The target is a DUF3791 domain-containing protein from Bacteroidales.

Target sequence: MDKEIHNKVEYVVAIISEFAKAKHLTQSQAFRYLRRFKGISLINLHYNIMHTLRMEDVLDDLTAYCRRQGGAIA

Starting nanobody, numbered sequentially along the chain: EVQLVESGGGVVQPGGSLRLSCAASGFTFSSSVMYWYRQAAGIERELIAAIRRDGITNYVDSVKGRFTISRDNSENTMYLQMNSLRAEDTGLYYCARSTIGPKLVLIAEDEIDSWGQGTLVTVSS

In silico complex, binder last:
Amino acid sequence: MDKEIHNKVEYVVAIISEFAKAKHLTQSQAFRYLRRFKGISLINLHYNIMHTLRMEDVLDDLTAYCRRQGGAIA
Amino acid sequence: EVQLVESGGGVVQPGGSLRLSCAASGFTFSSSVMYWYRQAAGIERELIAAIRRDGITNYVDSVKGRFTISRDNSENTMYLQMNSLRAEDTGLYYCARSTIGPKLVLIAEDEIDSWGQGTLVTVSS
Repeated sequence: MDKEIHNKVEYVVAIISEFAKAKHLTQSQAFRYLRRFKGISLINLHYNIMHTLRMEDVLDDLTAYCRRQGGAIA
Repeated sequence: EVQLVESGGGVVQPGGSLRLSCAASGFTFSSSVMYWYRQAAGIERELIAAIRRDGITNYVDSVKGRFTISRDNSENTMYLQMNSLRAEDTGLYYCARSTIGPKLVLIAEDEIDSWGQGTLVTVSS
């Protein structure tokens, strides 16, 4: 596995874990929610800039985006 | 009517510099998150830099340290200073804005409500 691909997967997993913690979800629940409301798509789209933001800001932007896509989690 | 007009593109040698401008009208410039996107041949348009209302900036790693995004709210203009240009920086550069929120950086491309026409930057050896 390419080191770059491994680092990207680790980062995406970390975002899901932090989202789960912040929203009081299991990691499985957080993943399914983020997938359903296009949060995973947003992460993939912006990977190259996203890690330059604080995790708090990433979670805020993800939360807001998922809500615009029909999700209920604030 | 919202207008975004890019300028300052051109042909430059590797290692050279260019300064792009985005003149804005028809909205409250000082309240918007402003973005630079670029599109190289054969790939999707990508976000490369953003500047929030409060002046906080974010860059993709490939331009960080070489490019500087800035804004002059009194002139309703955003800038991109590009130094140490490389061949891979060749592409069409767009300014963009979104009204979704003054602190949101990460948004989908279809949530950009205004695009400029693009200004071409060619880095040729």

All structures and binding outcomes here are computed predictions, not measurements.

The thing to know about phenylalanine in place of Tyr59, in the binder's CDR2, is that it leaves the predicted interaction about where it was. Tyrosine only grazes the target's Ile49 and Thr52, and phenylalanine does the same while also brushing Asn48. The hydroxyl seems to matter little, and the starting design remains the reference.

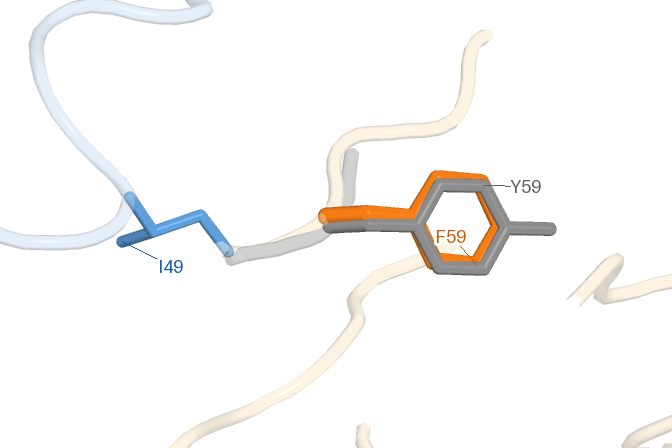
Phenylalanine in place of Tyr59 beside Ile49, with the old side chain in gray, the new one in orange and the target in blue. Throughout, dashed lines are the polar contacts of just the one model drawn; the text counts only contacts that most of the models share.

Here's my read on histidine in place of Val105 plus tyrosine in place of Leu106, both in CDR3: a large loss in predicted affinity. In the reference, Val105 rests on the target's Leu53, Leu106 nestles among its His46, Met50, Leu53, Val58 and Asp61, and both backbones hydrogen-bond to that aspartate. The mutant cannot be placed reliably on the target. The rings may be too bulky here, though either mutation could be responsible.

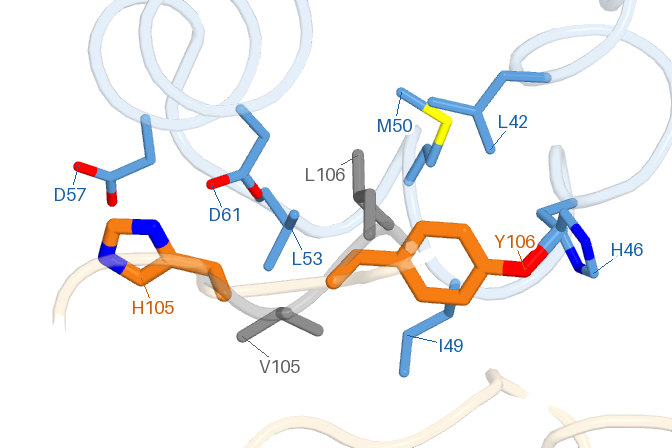
Histidine in place of Val105 and tyrosine in place of Leu106, with target residues including His46, Met50, Leu53 and Asp61.

Arginine in place of Ile56 in CDR2, with tyrosine in place of Leu104 in CDR3: likely a better binder than the reference, as modelled. Ile56 has no consistent partner, whereas arginine forms a salt bridge with the target's Asp57. Tyrosine lies against the target's Asp61 and Ala64, as leucine does. The bridge is a tempting explanation, but this mutant cannot separate the mutations. Both enter the reference.

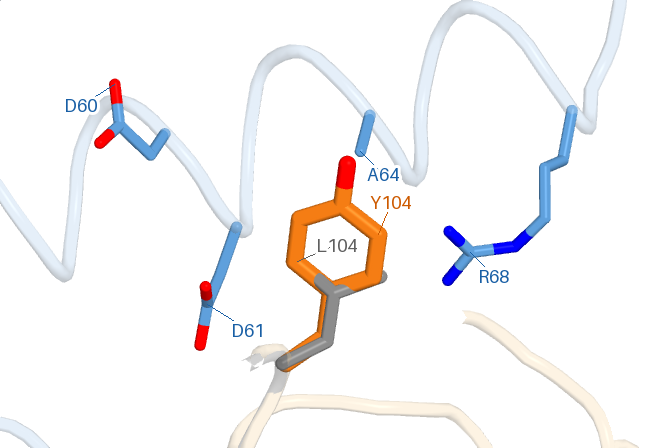
Tyrosine in place of Leu104, near the target's Asp60, Asp61, Ala64 and Arg68.

What matters about tyrosine in place of Asn58, in CDR2, is that it is predicted to weaken the interaction. The ring keeps asparagine's contact with the target's Ile49 and Leu53 but gives up its hydrogen bonds to Thr52, including the one to the backbone. A salt bridge from the binder's Arg52 to the target's Asp57 also disappears. A small amide seems better suited to this spot, and Asn58 stays.

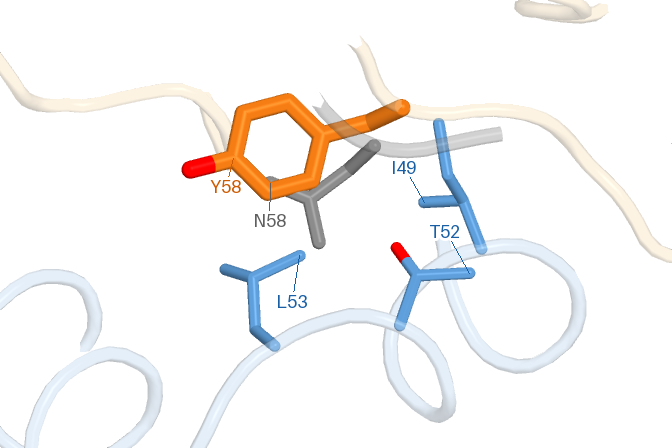
Tyrosine in place of Asn58, with the target's Ile49, Thr52 and Leu53.

My read on leucine in place of Tyr104, which restores the original CDR3 residue: probably a loss in modelled affinity. Since Arg56 is still present, this shows that the tyrosine makes a contribution of its own, and it is retained. Both side chains meet the target's Asp61 and Ala64, so the contacts don't explain the difference, although a broad ring may cover the helix surface more fully.

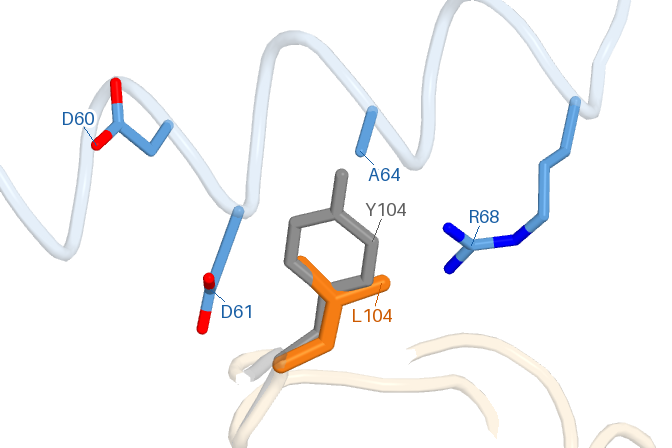
Leucine in place of Tyr104, alongside the target's Asp60, Asp61, Ala64 and Arg68.

Histidine in place of Arg56 in the binder's CDR2: expected to bind more poorly than the reference. Histidine is shorter and mostly uncharged, and it loses the salt bridge to the target's Asp57 without finding another lasting contact. A bridge appears between the binder's Lys103 and the target's Asp60, but apparently does not compensate. Arginine stays, its advantage probably a matter of reach and charge.

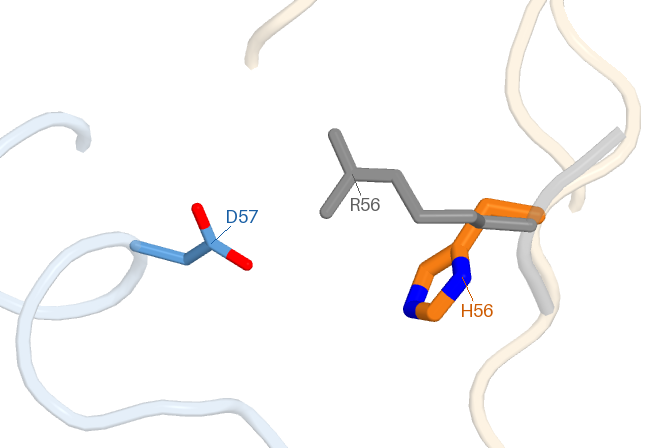
Histidine in place of Arg56, shown with the target's Asp57.

The thing to know about histidine in place of Asn58 in CDR2, combined with glutamate in place of Leu106 in CDR3, is that the predicted interaction becomes far weaker. No trustworthy bound arrangement emerges. Putting a charge in leucine's largely hydrophobic site, near the target's acidic Asp61, is plausibly costly, and so is disturbing asparagine's hydrogen bonds to the target's Thr52. The effects cannot be separated, and neither mutation is kept.

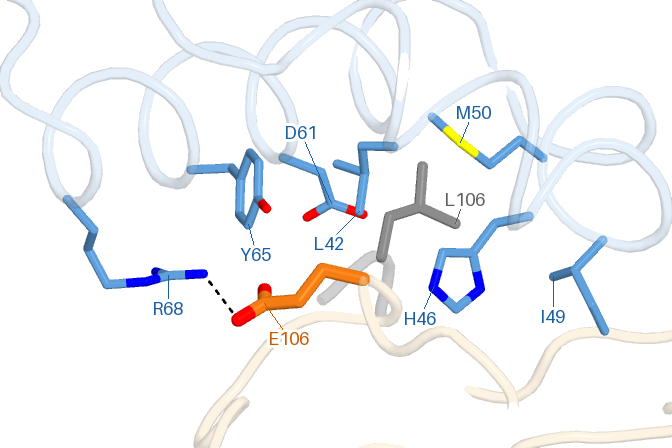
Glutamate in place of Leu106, with target residues including His46, Ile49, Met50 and Asp61.

Here's my read on leucine in place of Glu109, in CDR3: probably a gain in computed affinity. Glutamate only skims Leu45, on a target helix, while leucine settles against it. Pairing nonpolar side chains shields them from water, which is a reasonable explanation for the gain. This mutant becomes the reference, carrying Arg56, Tyr104 and Leu109.

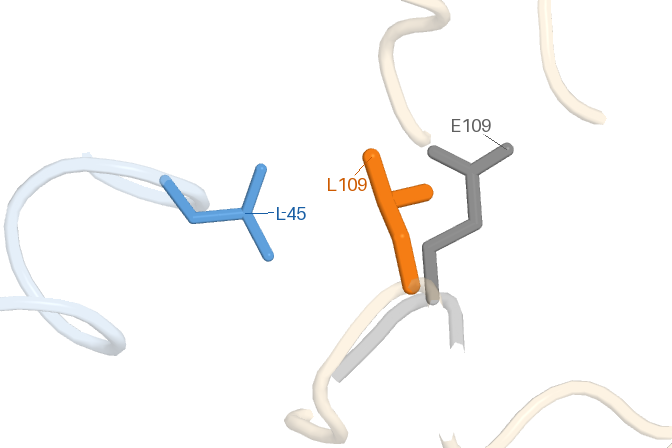
Leucine in place of Glu109, next to the target's Leu45.

Aspartate in place of Leu109 and serine in place of Asp110, both in CDR3: predicted to be a far poorer binder than the reference. Aspartate still lies against the target's Leu45, and position 110 has no regular partner before or after. The contacts alone don't account for the drop, though a carboxylate is an unfavorable neighbor for leucine. The pair is discarded.

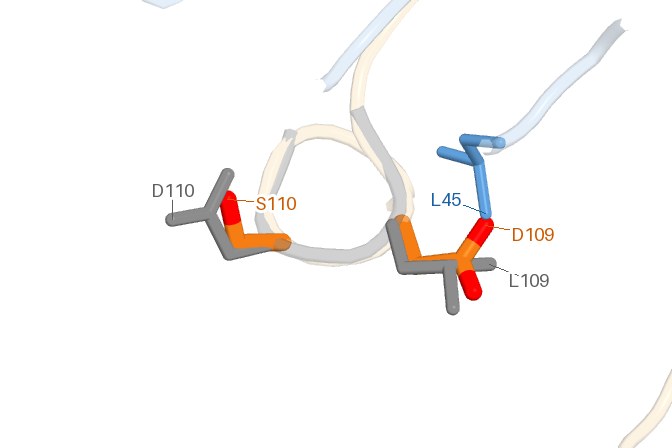
Aspartate in place of Leu109 and serine in place of Asp110, with the target's Leu45.

The main point about valine in place of Ala108, in CDR3, is that it weakens the modelled interaction. Alanine sits against the target's Tyr65, and valine reaches Leu45 as well. Elsewhere, however, the binder's Leu47, Leu106 and Leu109 lose their packing with the target's His46, Val58 and Leu45, respectively. The branched side chain may act as a wedge between the surfaces, so the reference keeps alanine.

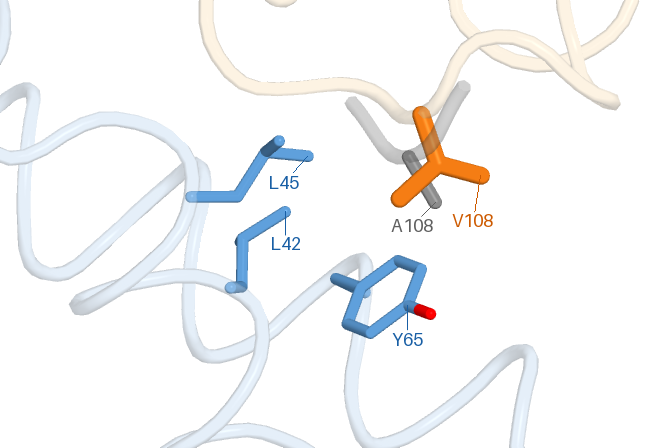
Valine in place of Ala108, among the target's Leu42, Leu45 and Tyr65.

My read on asparagine in place of Lys103, in CDR3: probably no real difference in predicted affinity. Either residue makes only glancing contact with the target's Asp61, so the positive charge appears dispensable. The binder's Leu109 loses its close contact with the target's Leu45, yet no clear penalty follows, which the contacts leave unexplained. Lys103 stays.

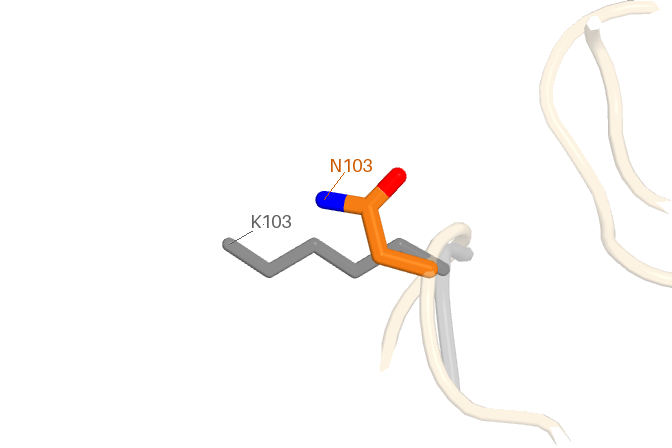
Asparagine in place of Lys103, with no target residue near enough to draw.

Serine in place of Asp110 in the binder's CDR3, this time alone: likely on par with the reference in predicted binding. Neither residue engages the target consistently, and the reference is unchanged. Because serine is tolerated by itself, the earlier paired mutant's large loss points mainly to aspartate at position 109.

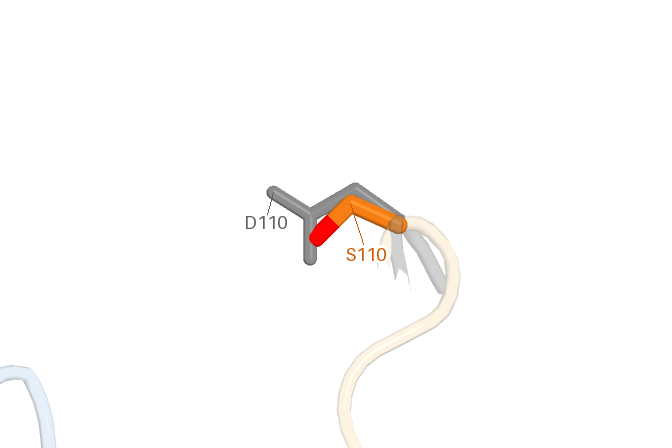
Serine in place of Asp110, with no target residue within drawing range.

The thing to know about glutamine in place of Leu109, in CDR3, is that it is expected to weaken the interaction. Close packing against the target's Leu45 fades to a light touch, much as with the original glutamate. Avoiding a negative charge therefore seems insufficient, and the position appears to reward a nonpolar side chain. Leucine is retained.

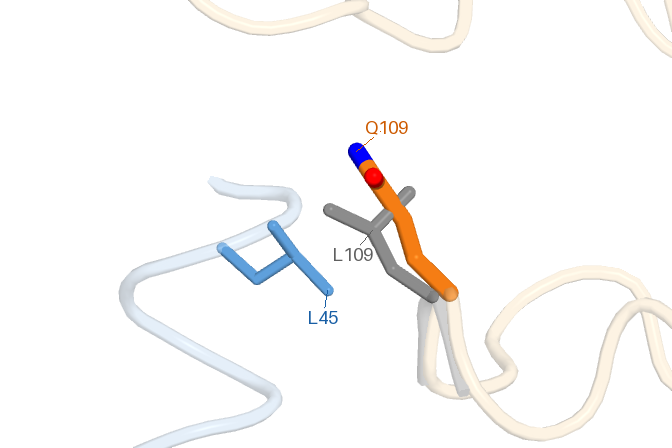
Glutamine in place of Leu109, beside the target's Leu45.

Here's my read on asparagine in place of Val105 with serine in place of Leu106, in CDR3: a steep fall in predicted affinity. Asparagine has no stable contact, serine keeps only the target's Asp61, and the binder shifts. Its Ile107 moves onto the target's Leu53 and trades a backbone hydrogen bond with His46 for one with Asp61. The binder's Leu47 also leaves His46, and its Asn58 loses the bond to the target's Thr52 backbone. Small polar residues seem unable to anchor the loop, and both are dropped.

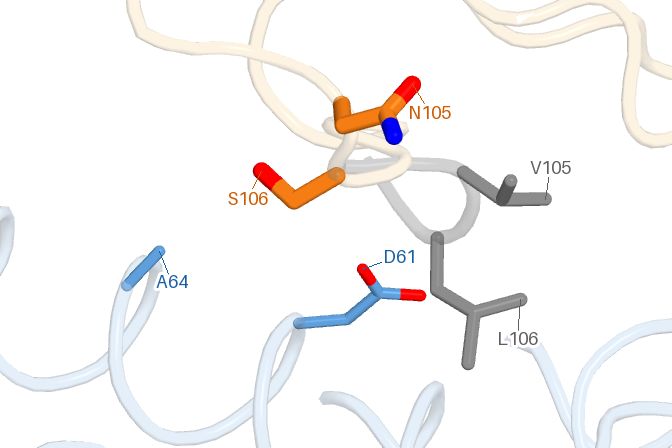
Asparagine in place of Val105 and serine in place of Leu106 near the target's Asp61 and Ala64, with the old binder overlaid on the new pose.

Tryptophan in place of Leu109 in the binder's CDR3: likely a poorer binder than the reference, by prediction. Tryptophan still leans on the target's Leu45, so no missing contact explains the result. Taken with the other residues tried here, it suggests that size and shape matter alongside hydrophobicity. Leucine stays.

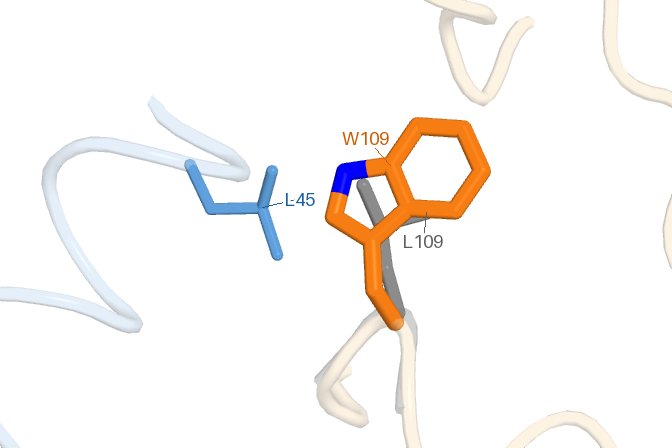
Tryptophan in place of Leu109, shown with the target's Leu45.

What matters about phenylalanine in place of Arg52, in CDR2, is that it weakens the computed interaction. In this reference, arginine only brushes the target's Leu53 and Asp57, and phenylalanine holds no contact reliably. Nearby, the binder's Arg56 loses its salt bridge to Asp57, and its Asn58 loses the hydrogen bond to the target's Thr52 backbone. Arg52 may help position the loop, and it is kept.

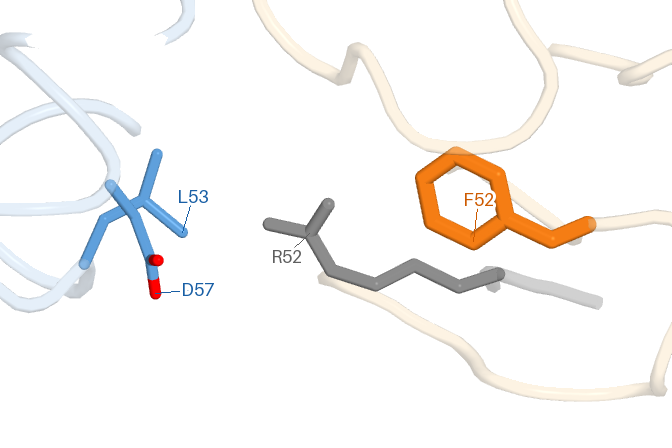
Phenylalanine in place of Arg52, with the target's Leu53 and Asp57.

My read on glutamine in place of Asn58 in CDR2, together with threonine in place of Ile107 in CDR3: a large loss in modelled affinity. Glutamine still meets the target's Ile49 and Leu53 and hydrogen-bonds to Thr52, but no longer to its backbone. Threonine preserves the backbone bond to the target's His46. Meanwhile, the binder's Leu106 parts from the target's Val58, and its Tyr104 picks up the target's Asp60. The longer amide, the lost hydrophobic bulk or both could be responsible, and neither mutation goes forward.

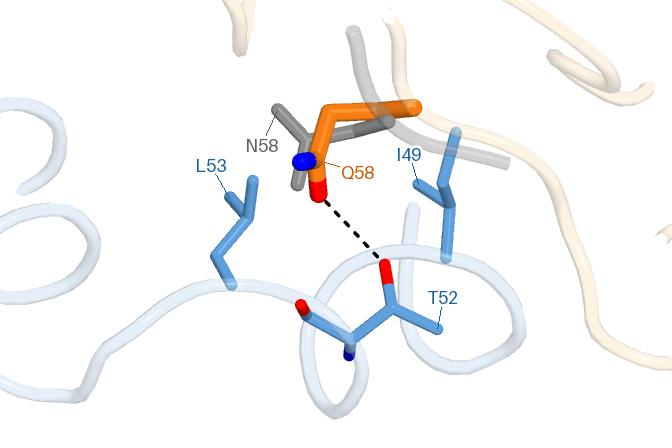
Glutamine in place of Asn58, near the target's Ile49, Thr52 and Leu53.

Serine in place of Pro102 in the binder's CDR3: predicted to be a better binder than the reference. Neither residue is in sustained contact with the target, so the interface offers no direct explanation. Removing proline's backbone constraint may let the loop settle more comfortably. Serine is carried forward.

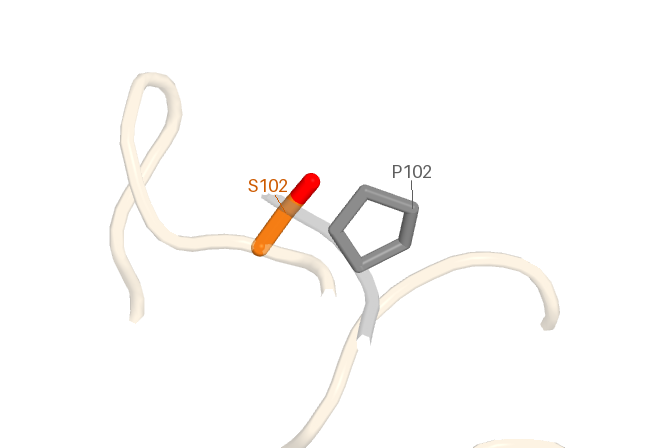
Serine in place of Pro102, with no target residue close enough to appear.

The best design overall has arginine in place of Ile56, serine in place of Pro102, tyrosine in place of Leu104 and leucine in place of Glu109. It is predicted to bind far better than the starting nanobody, and its interface is modelled with confidence.

Final sequence: EVQLVESGGGVVQPGGSLRLSCAASGFTFSSSVMYWYRQAAGIERELIAAIRRDGRTNYVDSVKGRFTISRDNSENTMYLQMNSLRAEDTGLYYCARSTIGSKYVLIALDEIDSWGQGTLVTVSS

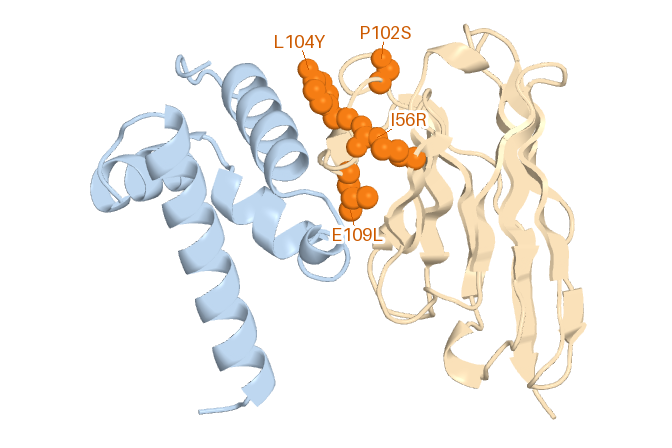
The whole final complex, with the target in pale blue, the binder in pale orange and the side chains that differ from the start as orange spheres.

Against this target, the predictions favor a hydrophobic CDR3 anchor secured by backbone hydrogen bonds. The binder's Val105 and Leu106 cover the patch around the target's Met50 and Leu53 and bond to Asp61, while the backbone of the binder's Ile107 bonds to the target's His46. Around that anchor, they favor tyrosine at 104 over the target's Asp61 and Ala64, a small alanine at 108 against its Tyr65, and a medium-sized aliphatic residue at 109 against its Leu45. Serine is preferred to proline at 102. The binder's Ile100 and Glu111 meet the target's Arg68, and its framework residues Leu47 and Val60 meet the target's Ile49, but these positions are untested.

In CDR2, the predictions favor precise polar contacts: asparagine at 58 to hydrogen-bond with the target's Thr52, and arginines at 52 and 56 to pair with its Asp57, even though Arg56 also lies near the target's like-charged Arg54.

They disfavor aromatic replacements at those CDR2 positions, extra bulk at 108, and polar, acidic or very large residues at 109. Every mutant that replaces Leu106 fares far worse, although each carries a second mutation, so the choice best supported by the predictions is to leave the stretch from Val105 to Ile107 intact.